Scientist: The binder covers a mostly helical surface of 4-carboxymuconolactone decarboxylase, with hydrophobic patches among charged side chains.

The target is MTEDEAHATLRARGRQEMREILGAPFTEAHDAATTPFTAPVAALVEEMAYASLWTRPHLDRKQRSLITLAMLCALNHPEELRIHLVAALNNGCTADEIREVFTHAVAYCGFPSAIDALRMAEAVLKEEGKL

The starting 76-residue minibinder is MSDRERLRALVDSFLREISELFRRGEGSSESLKRVAREYERRIKELARQMGPPSPEVKEALRTLEYGAGANERGAV

Predicted complex (target, then binder):
């Protein structure tokens, strides 16, 4: 297998994982927004995050989603947080589990970040029919 | 053409429009949101003709939302 064939294999897997985890609406918009200038980074996201990290053993997709929500809350990435709230529901996280991630985050991220995340979670949960 | 085919065609047209904006370097937050609002009106009108809310309409509106925010996303 050549290096180019190995990357093509990983990218195809990453696109499949991305669609399963994030959903078709996001992957279609992601593809539409990709240009020749941004394509190399988009390929790395697909190969590294979705093909190579989300597929690792010992933590399932649900557990990885809860961890991802906590990190995005702590780093204050609200656009990614919204995307990953939808992903967490796709991966079987419950409304109660999502609330507990951000409740726990109060002690480690502070009230403003945790409250912002809780309000976004409430909005997403209502839109998805989970509240 | 069925209502579901019409819905898919609207989504595909939206995706083509935002792709072209990005290719021309015109994918600003304002331009993406303007295009999304135009398609939202058309999709909501089609949805009224289709009857009760459906998962396909919800997915279509989600695609518009993600497209409208496409220049504001960071990494993963």
């Amino acid at each position: 297998m050549t290096e180019d064939e190995a990357h093509a294999t990983l990218r195809a897997r990453g696109r499949q994982e991305m669609r399963e985890i994030l959903g078709a609406p996001f992957t279609e918009a992601h593809d539409a927004a990709t240009t020749p200038f941004t394509a190399p980074v988009a390929a790395l996201v697909e190969e590294m995050a979705y093909a190579s990290l989300w597929t690792r053993p010992h933590l399932d997709r649900k557990q990885r989603s809860l961890i991802t929500l906590a990190m995005l809350c702590a780093l204050n990435h609200p656009e990614e947080l919204r995307i990953h709230l939808v992903a967490a529901l796709n991966n079987g996280c419950t409304a109660d589990e999502i609330r507990e991630v951000f409740t726990h985050a109060v002690a480690y991220c502070g009230f403003p970040s945790a409250i912002d995340a809780l309000r976004m979670a409430e909005a997403v949960l209502k839109e998805e029919g989970k509240l | 053409m069925s209502d579901r085919e019409r819905l898919r065609a609207l989504v595909d047209s939206f995706l083509r429009e935002i792709s072209e904006l990005f290719r021309r370097g015109e994918g600003s937050s304002e331009s993406l949101k303007r295009v999304a609002r135009e398609y939202e009106r058309r999709i909501k009108e089609l949805a009224r003709q289709m009857g009760p809310p459906s998962p396909e309409v919800k997915e279509a509106l989600r695609t518009l939302e993600y497209g409208a925010g496409a220049n504001e996303r960071g990494a993963v």

Colleague: All structures and outcomes here are computed predictions, not measurements.

Scientist: The first mutant carries F22W and V76L. Binder F22, in helix 1, touches target A33 and T35; V76, in the tail, meets V45 and hydrogen-bonds to H84 through its backbone.

Colleague: Predicted binding is about level, so the start remains the baseline. W22 keeps the same partners, while L76 leaves V45 and adds a backbone bond to target Y50.

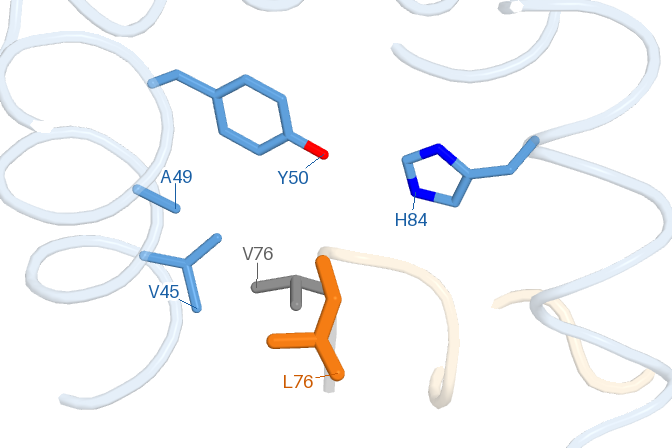
V76L near target V45, Y50 and H84, with old side chains gray, new ones orange and target residues blue. These views use one predicted model apiece and draw its polar contacts as dashes; the description keeps to bonds found in a majority of the models.

Scientist: What about F22W with R23A and T63V? Binder R23 grazes target T35, and T63, in helix 3, rests against P25.

Colleague: It is predicted to bind far worse, with no reliable pose. F22W was tolerated earlier, casting suspicion on the other replacements.

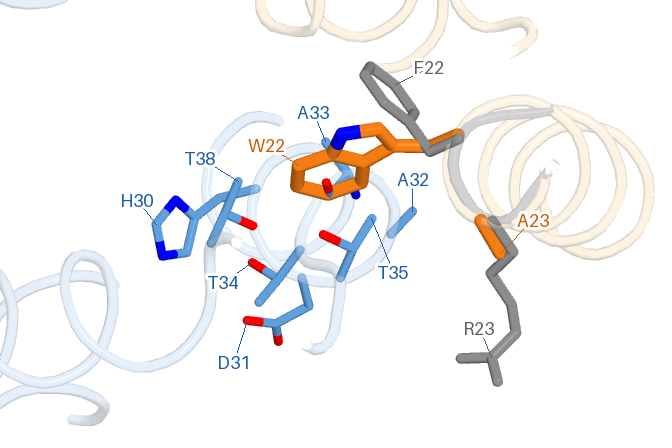
F22W and R23A, overlaid on the baseline pose, near target A33 and T35.

Scientist: And R62Q with G74L? Binder R62 touches target P25 and salt-bridges E127 and E128, near the like-charged R82. G74 only brushes E80.

Colleague: Expected binding hardly changes, and the baseline stays. Q62 keeps only P25, while L74 reaches target T38 and V41. Added hydrophobic contact may offset the lost salt bridges.

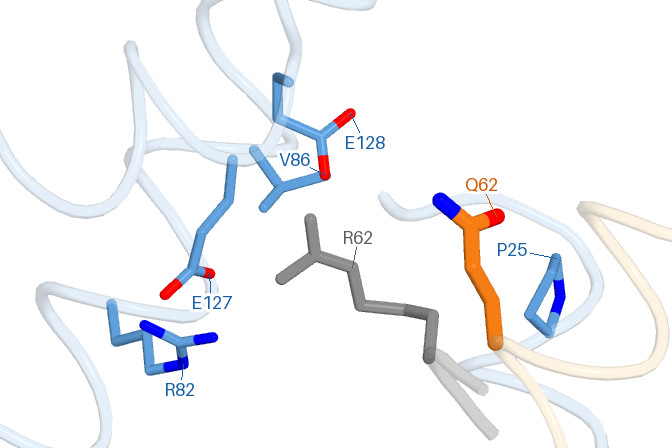
R62Q near target P25, E127 and E128.

Scientist: Take L15K, I18D, S19M and Y66T. The first three binder positions surround target A32, L15 also touching E28; Y66 covers P25, F26 and I83.

Colleague: This is a much poorer predicted binder, with uncertain placement. Charging a nonpolar face and removing a ring could both hurt.

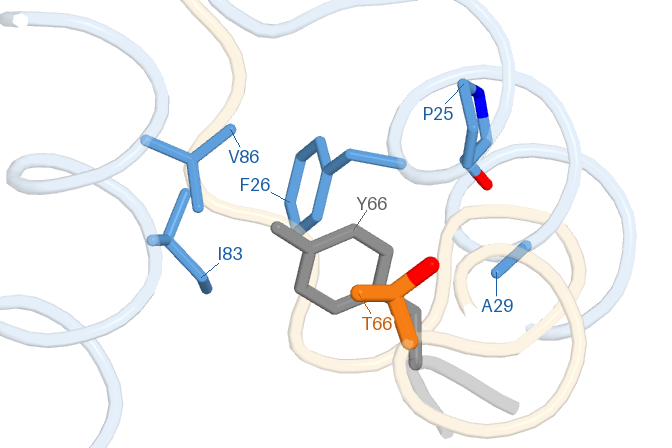
Y66T, overlaid on the baseline pose, near target P25, F26 and I83.

Scientist: How about I18L, K58Y, R62E and Y66F? Besides the contacts described, binder K58 hydrogen-bonds to target E127's backbone.

Colleague: Predicted binding is far worse, and no dependable pose emerges. E62 might repel target E127 and E128, though nothing isolates it.

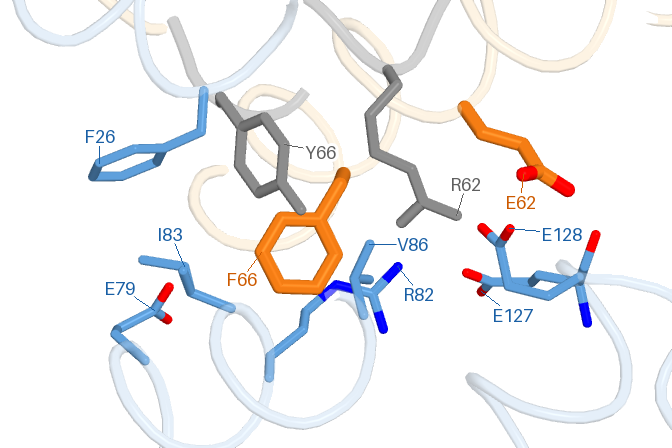
Y66F and R62E, overlaid on the baseline pose, near target F26, E127 and E128.

Scientist: Suppose E65P accompanies V76L. Binder E65 salt-bridges target R82 and lies near E127.

Colleague: Expect a far weaker binder, without a trustworthy pose. Proline is the likelier cause, since it removes the charge and can disrupt helix 3.

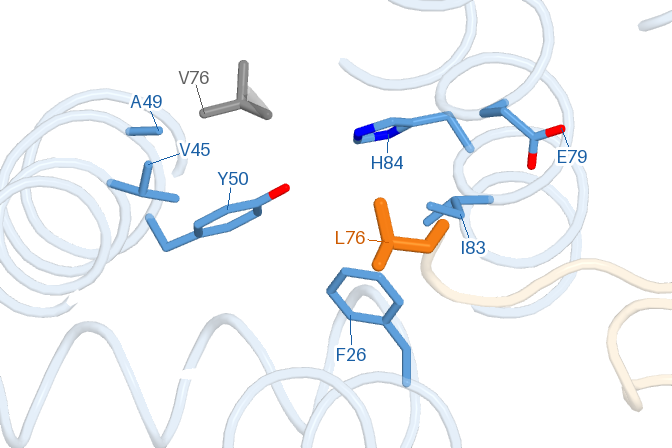
V76L, overlaid on the baseline pose, near target V45, Y50 and H84.

Scientist: Consider R62H, T63Y, A70I and E72W. Binder R62 and T63 share target P25, A70 skims A33, and E72 faces the like-charged E79.

Colleague: The mutant is predicted to bind far worse and cannot be placed reliably. Crowding or lost salt bridges might be responsible.

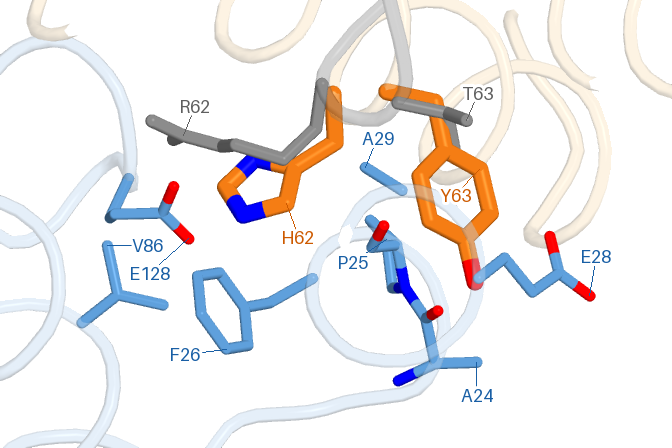
R62H and T63Y, overlaid on the baseline pose, near target P25 and E128.

Scientist: What of Q49S and G74F? Binder Q49, in helix 2, has no lasting target contact, and G74 has no side chain to offer.

Colleague: This is a better predicted binder and becomes the baseline. S49 stays clear, while F74 lies against target T38, V41 and A42. The ring plausibly fills a hydrophobic patch, outweighing binder Y66's lost contact with I83.

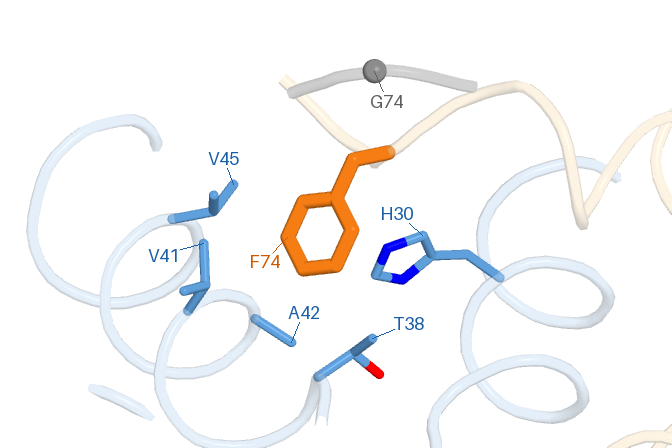
G74F, with the old binder overlaid on the new pose, near target T38, V41 and A42.

Scientist: Then E72D and R73I? Binder E72 still faces target E79, while R73 now salt-bridges E79 and touches I83.

Colleague: It is predicted to bind about equally, leaving the baseline unchanged. D72 keeps the unfavorable charge. I73 contacts target F26, E79 and I83, perhaps compensating for the salt bridge.

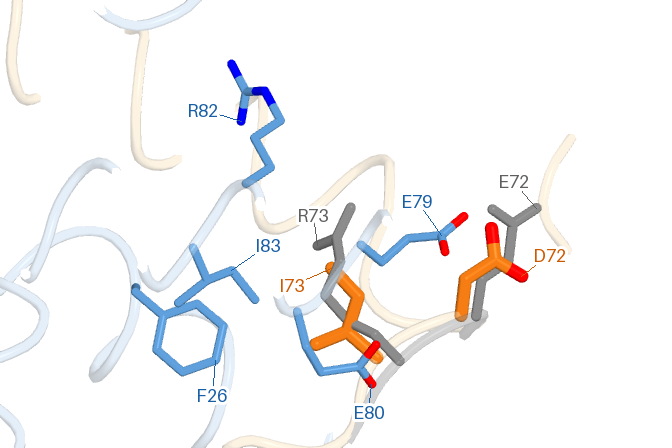
R73I and E72D near target F26, E79 and I83.

Scientist: And R62F, T63S, Y66H and F74N? The first three binder residues cluster around target P25; F74 covers the V41 patch.

Colleague: A far weaker binder is expected, with no credible pose. Salt bridges and hydrophobic surface are sacrificed together, so the cause is unresolved.

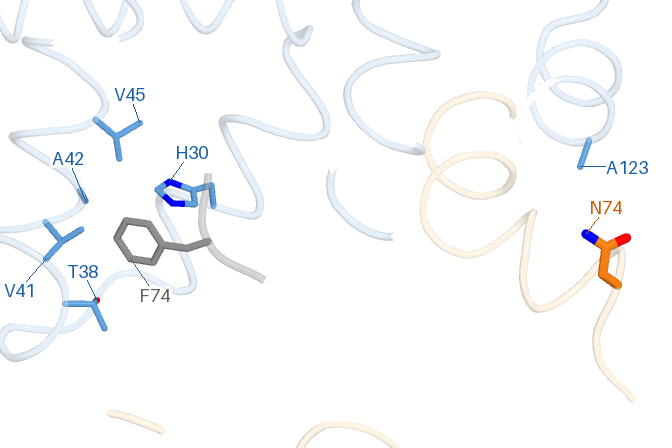
F74N, overlaid on the baseline pose, near target T38, V41 and A42.

Scientist: Try Y66M, A75R and V76S. Binder Y66 touches target P25 and F26, A75 meets F26 and H30, and V76's backbone bonds to Y50 and H84.

Colleague: It is predicted to bind far worse, its position unsettled. Arginine may not fit where alanine sits, though the other replacements could contribute.

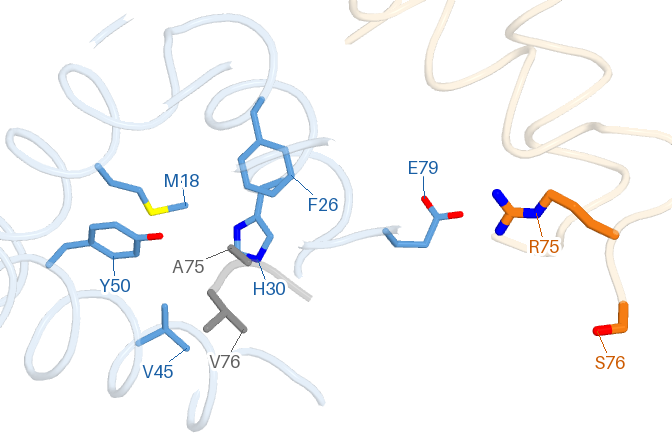
A75R and V76S, overlaid on the baseline pose, near target F26, H30 and Y50.

Scientist: What about F22Y with Y66A? Those binder rings contact target A33 and T35, and P25 and F26, respectively.

Colleague: That makes a poorer predicted binder. Y22 keeps its partners, but A66 retains only F26, suggesting that uncovering P25 is costly.

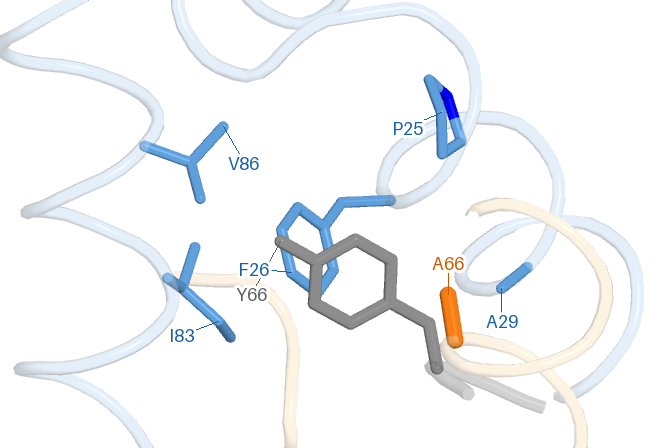
Y66A near target P25, F26 and I83.

Scientist: Now R16E, R23Q, G69R and R73F. Of these binder residues, only R73 steadily contacts the target, at E79 and I83.

Colleague: It is expected to be a stronger binder, and all four replacements enter the baseline. Q23 hydrogen-bonds to target T34's backbone, F73 meets F26 and I83, and R69 takes over the E79 salt bridge, despite nearby R82. E16 remains uninvolved. Dividing charge pairing and hydrophobic contact between two residues may help.

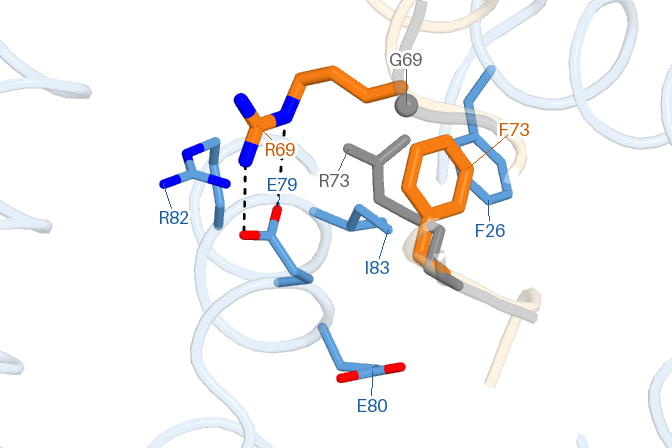
R73F and G69R near target F26, E79 and I83.

Scientist: How do R8Y and T63M fare? Binder R8 salt-bridges target E28, and T63 adjoins P25.

Colleague: The pair is predicted to bind far worse. Y8 loses steady contact, while M63 touches both P25 and E28. The missing salt bridge or methionine's bulk could explain it.

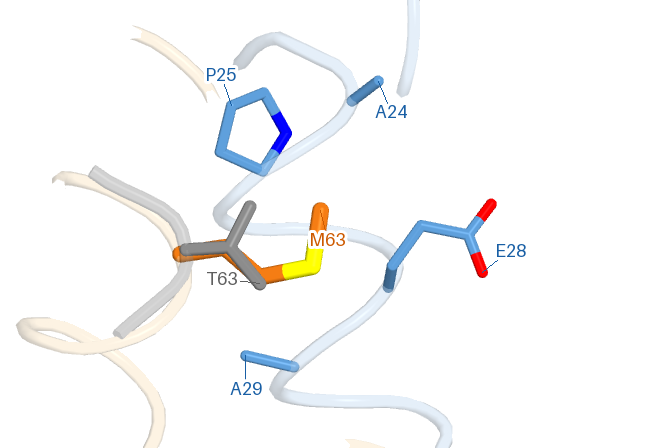
T63M near target P25 and E28.

Scientist: And G27A, E56D and E72K? Binder G27 and E56 lack stable target contacts; E72 remains beside target E79.

Colleague: This mutant is predicted to bind better and becomes the baseline. A27 and D56 stay away, and K72 rests against E79 without a salt bridge, probably relieving repulsion. Binder R62 and E65 also regain salt bridges to target E127 and R82, respectively.

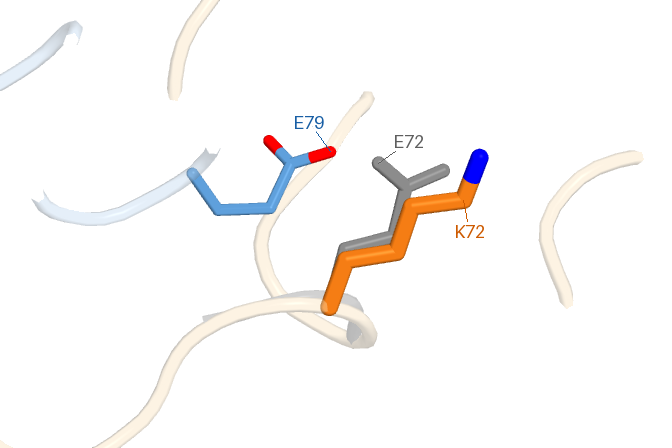
E72K near target E79.

Scientist: What about T63N and Y66L? Both binder residues touch target P25, and Y66 currently reaches F26 and I83 too.

Colleague: The result is a much poorer predicted binder. N63 gains a hydrogen bond to target E28, but L66 loses I83, and the binder's K58 and R62 lose salt bridges to E128 and E127, respectively. Helix 3 may sit less well.

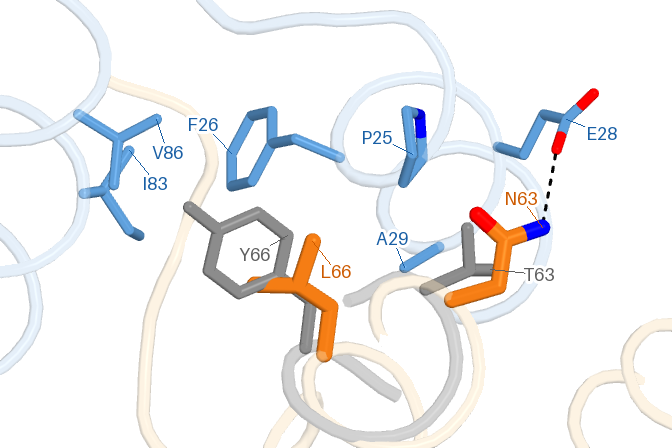
Y66L and T63N near target P25, F26, E28 and I83.

Scientist: Consider R69Q, F73R and F74V. Binder R69 pairs with target E79, F73 touches F26 and I83, and F74 meets T38 and V41.

Colleague: It is expected to be a weaker binder. Q69 loses its partner, R73 keeps both neighbors, and V74 holds only V41. The lost charge pair and smaller hydrophobic surface probably both matter.

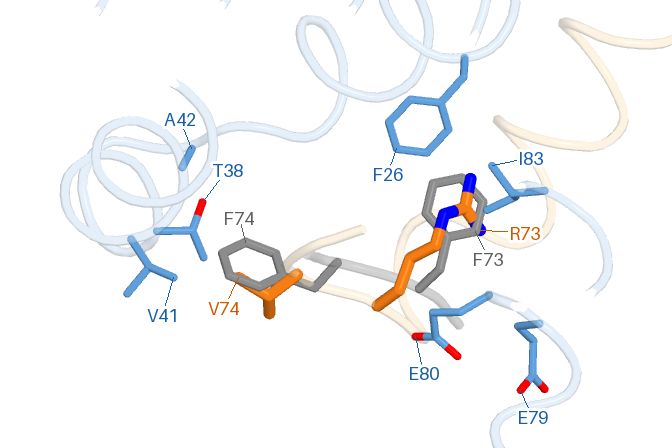
F74V and F73R near target F26, T38, V41 and I83.

Scientist: Which design is best overall?

Colleague: The baseline carrying R16E, R23Q, G27A, Q49S, E56D, G69R, E72K, R73F and G74F is predicted to bind far better than the start, with a confidently modelled interface.

Its sequence is MSDRERLRALVDSFLEEISELFQRGEASSESLKRVAREYERRIKELARSMGPPSPDVKEALRTLEYGARANKFFAV

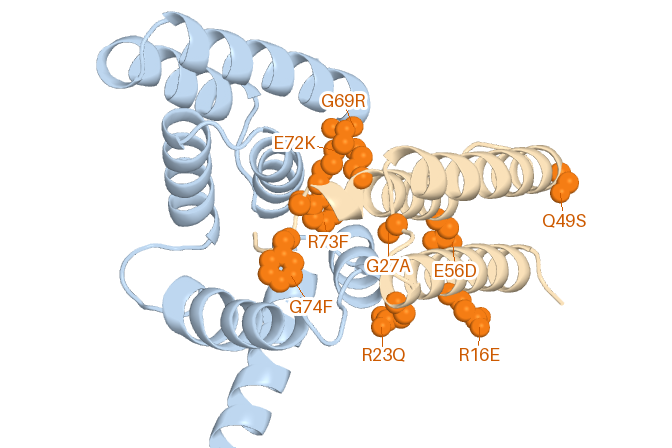
The final complex, target pale blue and binder pale orange, with changed side chains as orange spheres.

Scientist: So what does this target want?

Colleague: The predictions favor aromatic binder residues at 66 and 73 over target F26 and I83, and at 74 against T38 and V41. Binder L15, I18 and F22 supply nonpolar contact around target A32 and A33, while Q23 and V76's backbone add hydrogen bonds.

They also favor complementary charges: binder R8 for target E28, K58 and R62 for E127 and E128, E65 for R82, and R69 and K72 beside E79.

Avoid an acid facing target E79, proline within helix 3, and shrinking the binder's rings at 66 or 74. Keeping binder T63 looks prudent, since every mutant replacing it is a far poorer predicted binder. Replacements always come in groups here, however, so each preference remains an inference.